User: The target is CMP-N,N'-diacetyllegionaminic acid synthase from Pirellulaceae. The site is a mostly helical surface near its C-terminus, and the design is a 63-residue, three-helix minibinder.

Target: MEIVALIGVRGGSKRVKNKNSRPFAGSNLLELKIATLRRVPGIARVIVNSECDHLLDIARSSGAETIKRDPQFANDHITSSDYYQHVAENCPAEIILSASVTTPLFTVESYQKGIEAFRRADYAKHDSVTSCCRIKEFLYRDGVALNYDPQNQVRSQDLPRIMAVNYGFSIIRRDDMIKLRNIVGKRPLMIETSRLESIDIDTQEDFFIASTLYNALQAEKREAA

Starting binder: RKKYSPEIEELLEFMFAAMRPDLQEATLELFEKASDDSIESLLKQYVDNVEEFRERRRRRRRR

How do they meet?

Expert: All structures and changes in binding here are computed, not measured. Binder helix 2 lies against target R195, L196 and L213, while helices 1 and 3 meet target F208. Residues numbered above 63 always belong to the target. Each round is compared with the parent sequence, the best design so far.

User: Is M19K/A26E/F53Y deleterious to binding?

Expert: Yes, it is predicted to be deleterious, so it is dropped. In the parent sequence, M19 rests on target I209, A26 on R195 and L196, and F53 on F208. New charges at two nonpolar contacts may be costly, but the variant cannot be placed reliably, and no single substitution can be blamed.

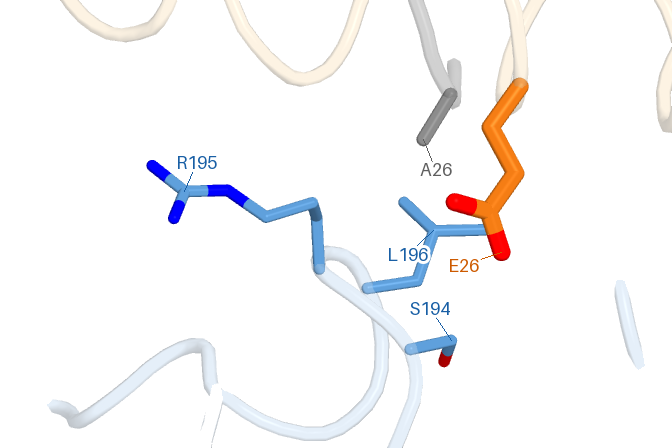
A26E near target S194, R195 and L196, with the old side chain gray, the new one orange and target residues blue. These views use one predicted model apiece and draw its polar contacts as dashes; only those that persist from model to model count as bonds in the text.

User: Is K33I/F53L a gain or a loss for binding?

Expert: Seemingly a loss, as modelled, and the parent sequence stays. K33 lies against target E220, and F53 against F208. Giving up a complementary charge or an aromatic partner could hurt, though the new contacts are uncertain.

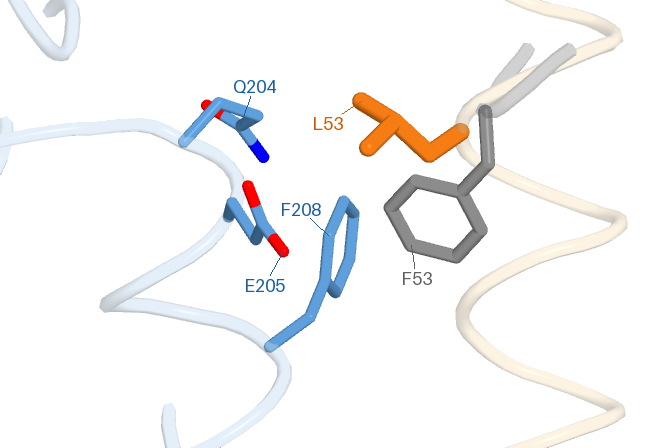
F53L near target Q204, E205 and F208.

User: Does R20P leave binding increased, decreased or unchanged?

Expert: Increased, by prediction, so R20P is carried forward. The binder's loop arginine sits near target R195, another positive charge. Proline only grazes R195, so relief of repulsion is the likely benefit.

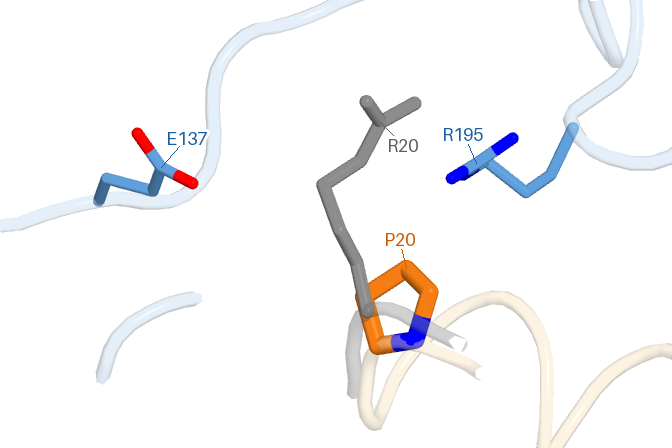
R20P near target E137 and R195.

User: Is K33H/Y46F harmful or helpful?

Expert: Very harmful, the prediction suggests, and neither is kept. K33 meets target E220, while Y46 lies on F208 and hydrogen-bonds to S211. Histidine is mostly uncharged and phenylalanine lacks the hydroxyl. Either could matter, but no dependable complex emerges.

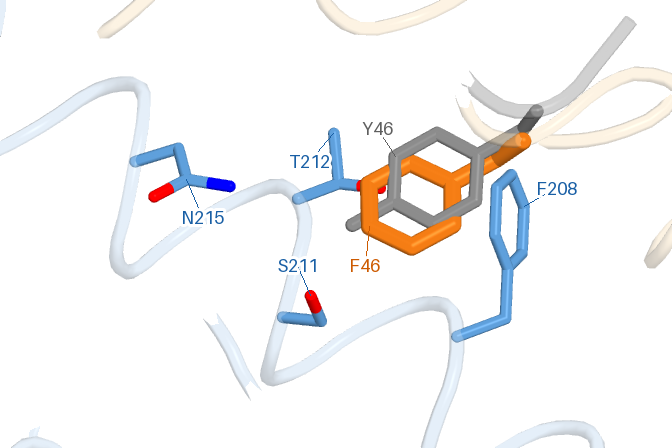
Y46F laid onto the earlier pose, near target F208 and S211.

User: Is L42Y deleterious?

Expert: No, it is computed to be neutral, and leucine stays. On helix 3, L42 touches target N215 and A216. Tyrosine reaches S211, T212 and N215, hydrogen-bonding to S211. Other contacts appear too, but binder S38 loses its hydrogen bond to E223, so the changes may cancel.

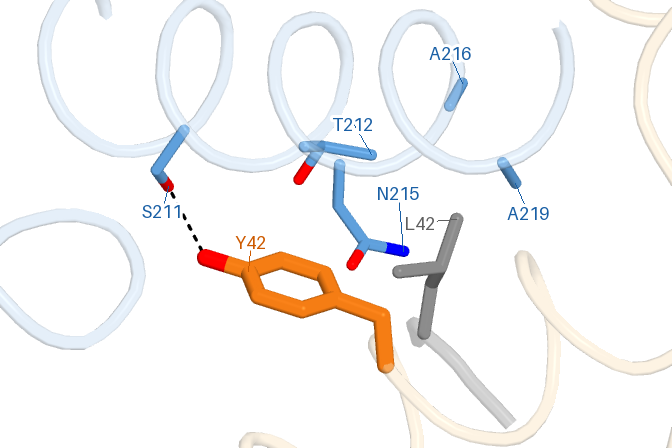
L42Y near target S211, T212, N215 and A216.

User: In your view, is A26S/K33N a gain or a loss?

Expert: A large predicted loss, so it is set aside. These helix 2 positions contact target L196 and E220, respectively, and the variant has no clear placement. Serine may suit the leucine less well, and asparagine gives up the charge beside the glutamate.

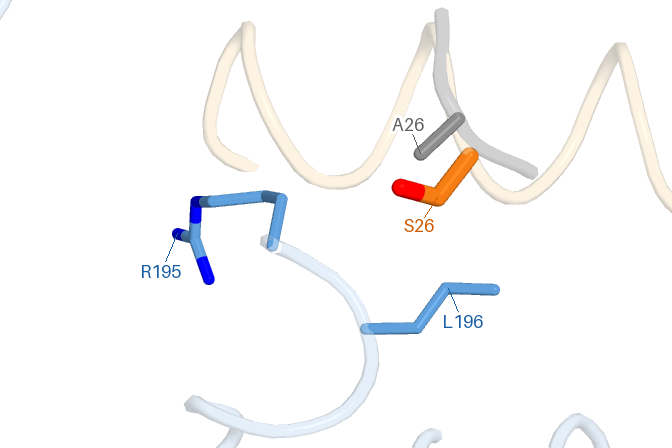
A26S laid onto the earlier pose, near target R195 and L196.

User: Classify binding with F31W as increased, decreased or unchanged.

Expert: Sharply decreased in the model, so phenylalanine remains. F31, on helix 2, fits against target L213 and A216. Tryptophan is plausibly too bulky for that spot, although its own position is unresolved.

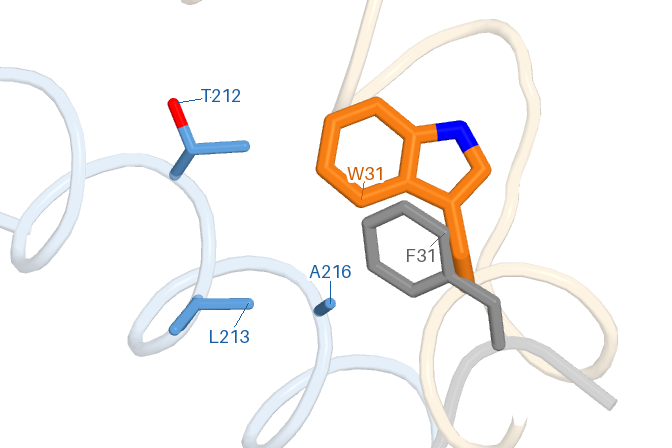
F31W near target T212, L213 and A216.

User: Is S38T/R56A harmful or helpful?

Expert: Helpful, by prediction, and both join the parent sequence. T38 keeps serine's hydrogen bond to target E223, while A56 gives up a salt bridge to E205. Binder S35 also loses a hydrogen bond to E223. These contacts do not explain the gain.

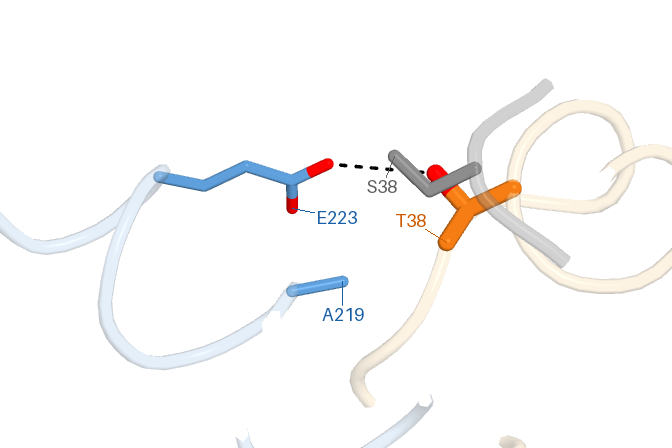
S38T near target A219 and E223.

User: Is L30N/Q45R/Y46H deleterious?

Expert: Yes, severely so in the prediction, and all three are dropped. L30 covers target A216 and L217, Q45 just brushes N215, and Y46 engages F208 and S211. The variant's arrangement is uncertain, but losing nonpolar surface at binder positions 30 and 46 is a plausible cost.

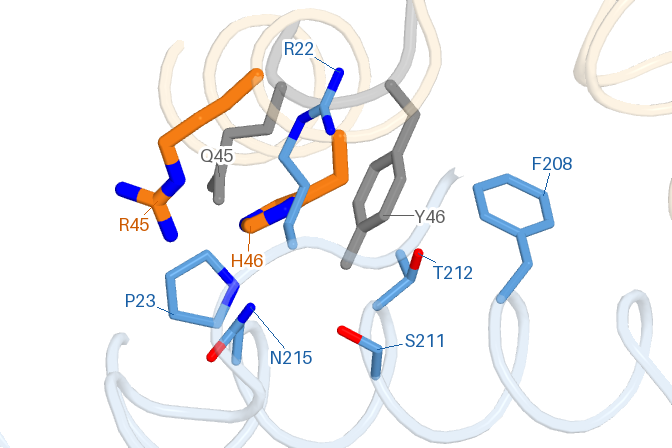
Y46H and Q45R laid onto the earlier pose, near target F208, S211 and N215.

User: Is D48P/E52T a gain or a loss?

Expert: Seemingly a wash, as computed, so the parent sequence stands. Neither helix 3 position holds a lasting target contact before or after. Proline often disrupts helices, but no net penalty shows here.

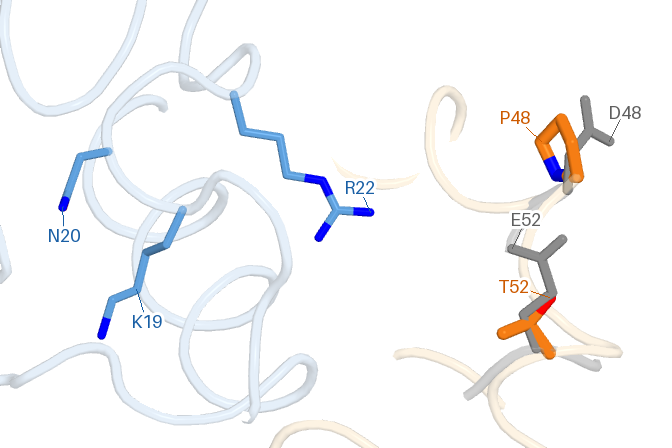
E52T and D48P with target K19, N20 and R22.

User: With A26L/N49D, is binding increased, decreased or unchanged?

Expert: Predicted binding is greatly decreased, and the pair is discarded. A26 sits against target L196, whereas N49 has no consistent partner. Leucine might crowd helix 2 off the surface, but there is no trustworthy complex to inspect, and the new aspartate could also contribute.

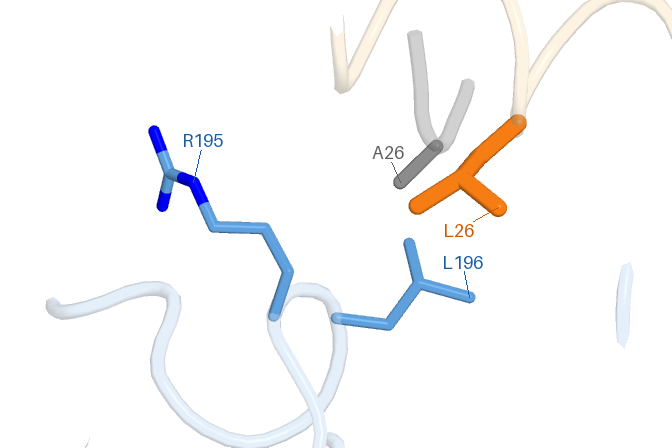
A26L near target R195 and L196.

User: Is D22R/T38S harmful or helpful?

Expert: Very harmful, as modelled, so neither is adopted. D22 forms a salt bridge with target R195, and T38 hydrogen-bonds to E223. The variant cannot be positioned with confidence. Since serine makes that same hydrogen bond in the starting design, suspicion falls mainly on putting arginine opposite arginine.

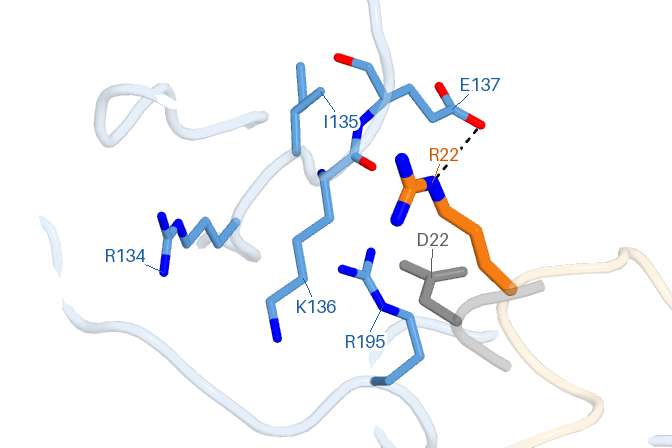
D22R near target R134, K136, E137 and R195.

User: Is A34I/F53Y deleterious?

Expert: No, it is predicted to be advantageous, and both are carried forward. In the binder's loop, A34 has no stable contact, whereas isoleucine reaches target A216, A219, E220 and E223. Y53 preserves the aromatic contact with F208. The added packing probably helps, though neither substitution is tested alone.

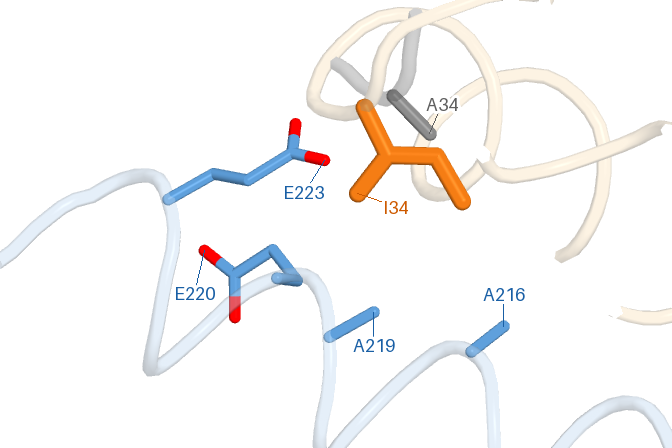
A34I near target A216, A219, E220 and E223.

User: Is L42Q/Y46W/E52F a gain or a loss?

Expert: A computed loss, so the parent sequence holds. Q42 trades leucine's packing on target A216 for hydrogen bonds to the backbone of N215 and A216. W46 touches F207 and F208 but lacks the bond to S211. F52 lies on Q204 and F208, where glutamate only skims Q204. Binder R60 also loses its salt bridge to E205. The new contacts apparently fail to repay those lost.

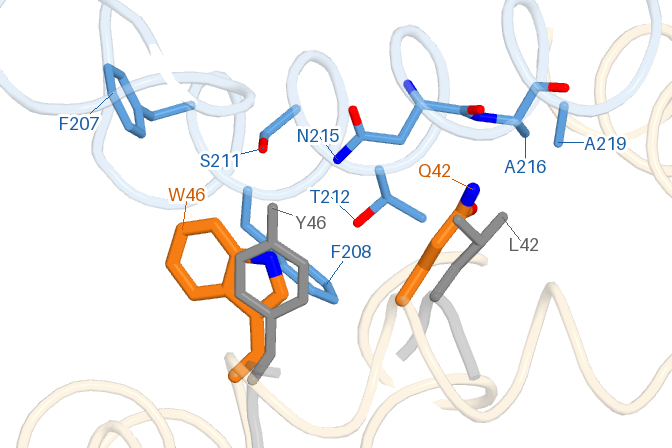
Y46W and L42Q near target F207, F208, N215 and A216.

User: Classify binding with L23T/Y53I as increased, decreased or unchanged.

Expert: Decreased, by prediction, and neither is kept. T23 retains leucine's contact with target I199 but not with R195, and I53 lets go of F208. Binder L11 and L43 also leave F208, and F31 leaves L213, suggesting that the smaller side chains loosen packing more widely.

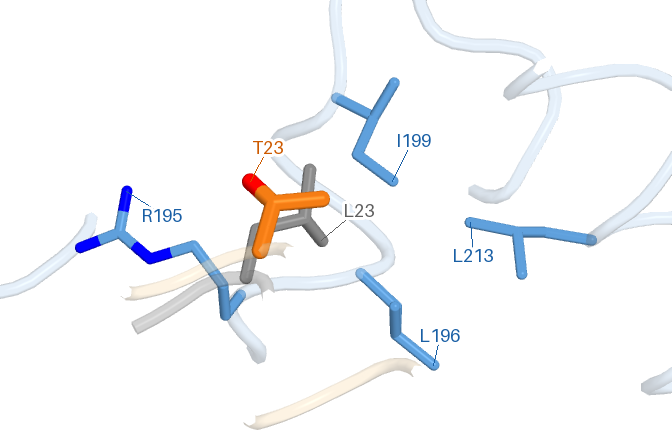
L23T near target R195, L196 and I199.

User: Is A26E/Y53S harmful or helpful?

Expert: Apparently harmful in the model, so both are dropped. E26 keeps alanine's contacts with target R195 and L196 and adds hydrogen bonds to their backbone, but S53 no longer reaches F208. Binder M19 also parts from I209, and Y46 loses its bond to S211. The missing ring at binder position 53 may be the problem, though E26 is not cleared.

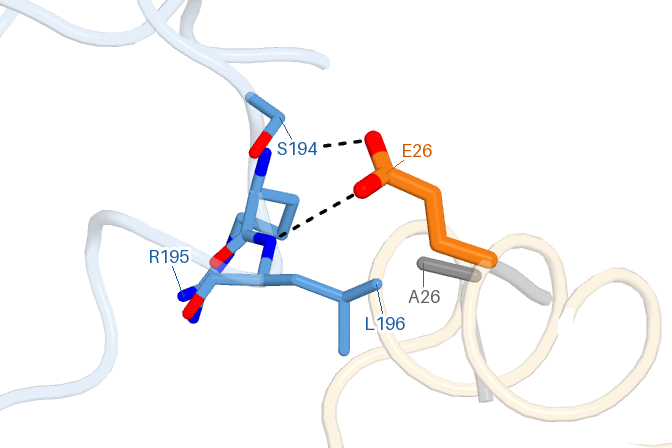
A26E near target S194, R195 and L196.

User: Is P20E deleterious?

Expert: No, it is expected to be neutral, and proline stays. Glutamate turns a glancing contact with target R195 into a salt bridge, but also approaches the negatively charged E137. Attraction and repulsion may offset each other.

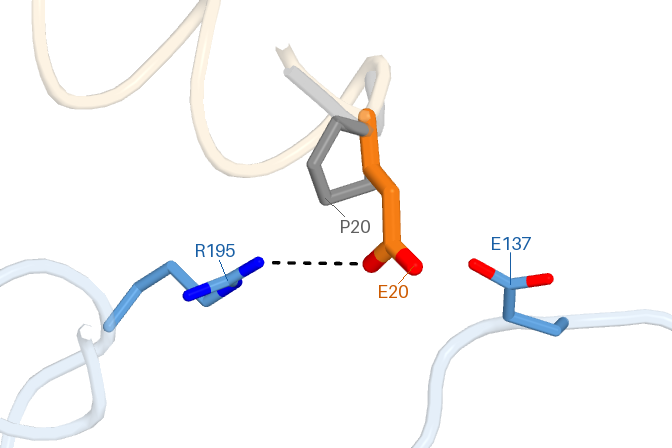
P20E near target E137 and R195.

User: Is L11M/R54Y/R57H a gain or a loss?

Expert: A large predicted gain, and all three enter the parent sequence. Y54 hydrogen-bonds to target E205, whereas R54 has no steady partner. M11 gives up leucine's contact with F208, and binder position 57 stays unengaged. Elsewhere, Y46 gains I209, N49 gains F208, F31 shifts from L213 to A216, and M15 leaves F208 and T212. Helix 3 may seat better as helix 1 disengages, but no substitution can take sole credit.

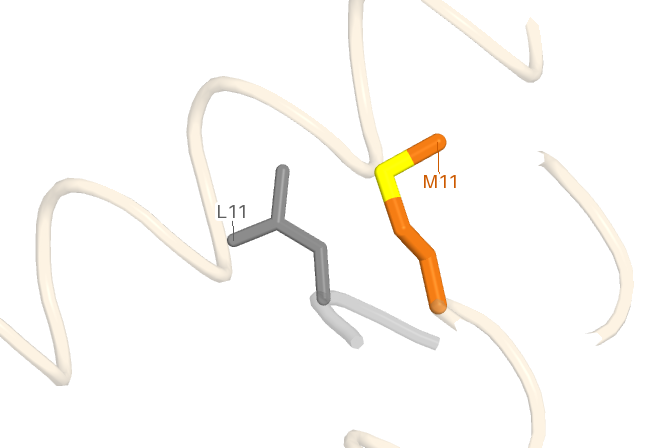
L11M, with the old binder laid onto the new pose and no target residue close enough to draw.

User: Which design is best overall?

Expert: The one carrying L11M/R20P/A34I/S38T/F53Y/R54Y/R56A/R57H. It is predicted to bind far better than the start, with a confidently modelled interface.

Final binder: RKKYSPEIEEMLEFMFAAMPPDLQEATLELFEKISDDTIESLLKQYVDNVEEYYEAHRRRRRR

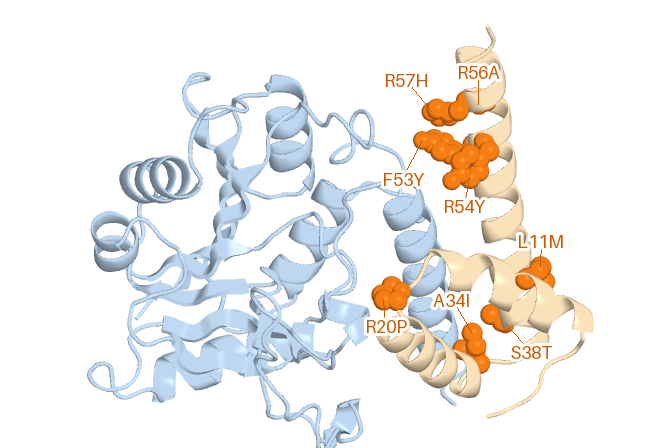
The final complex, target pale blue and binder pale orange, with side chains that differ from the start as orange spheres.

User: What does this target want from a binder?

Expert: The predictions favor a nonpolar core with polar contacts at its edges. Binder Y46 and Y53 set aromatic rings against target F208. Binder M19, L23, A26, T27, L30, F31 and L42 cover the surface formed by target L196, I199, I209, L213, A216 and L217, and I34 extends that packing toward A219. At the edges, they favor acidic D22 opposite target R195, K33 beside E220, and hydrogen bonds from T38 to E223 and from Y54 to E205.

On the binder, they disfavor arginine at position 20 and tryptophan at 31. With less certainty, since the substitutions come in groups, they also disfavor positive charge at 22, anything larger than alanine at 26, polar residues at 23 or 30, replacing K33 or Y46, and losing the ring at 53. Extra hydrogen bonds or salt bridges alone do not ensure better predicted binding.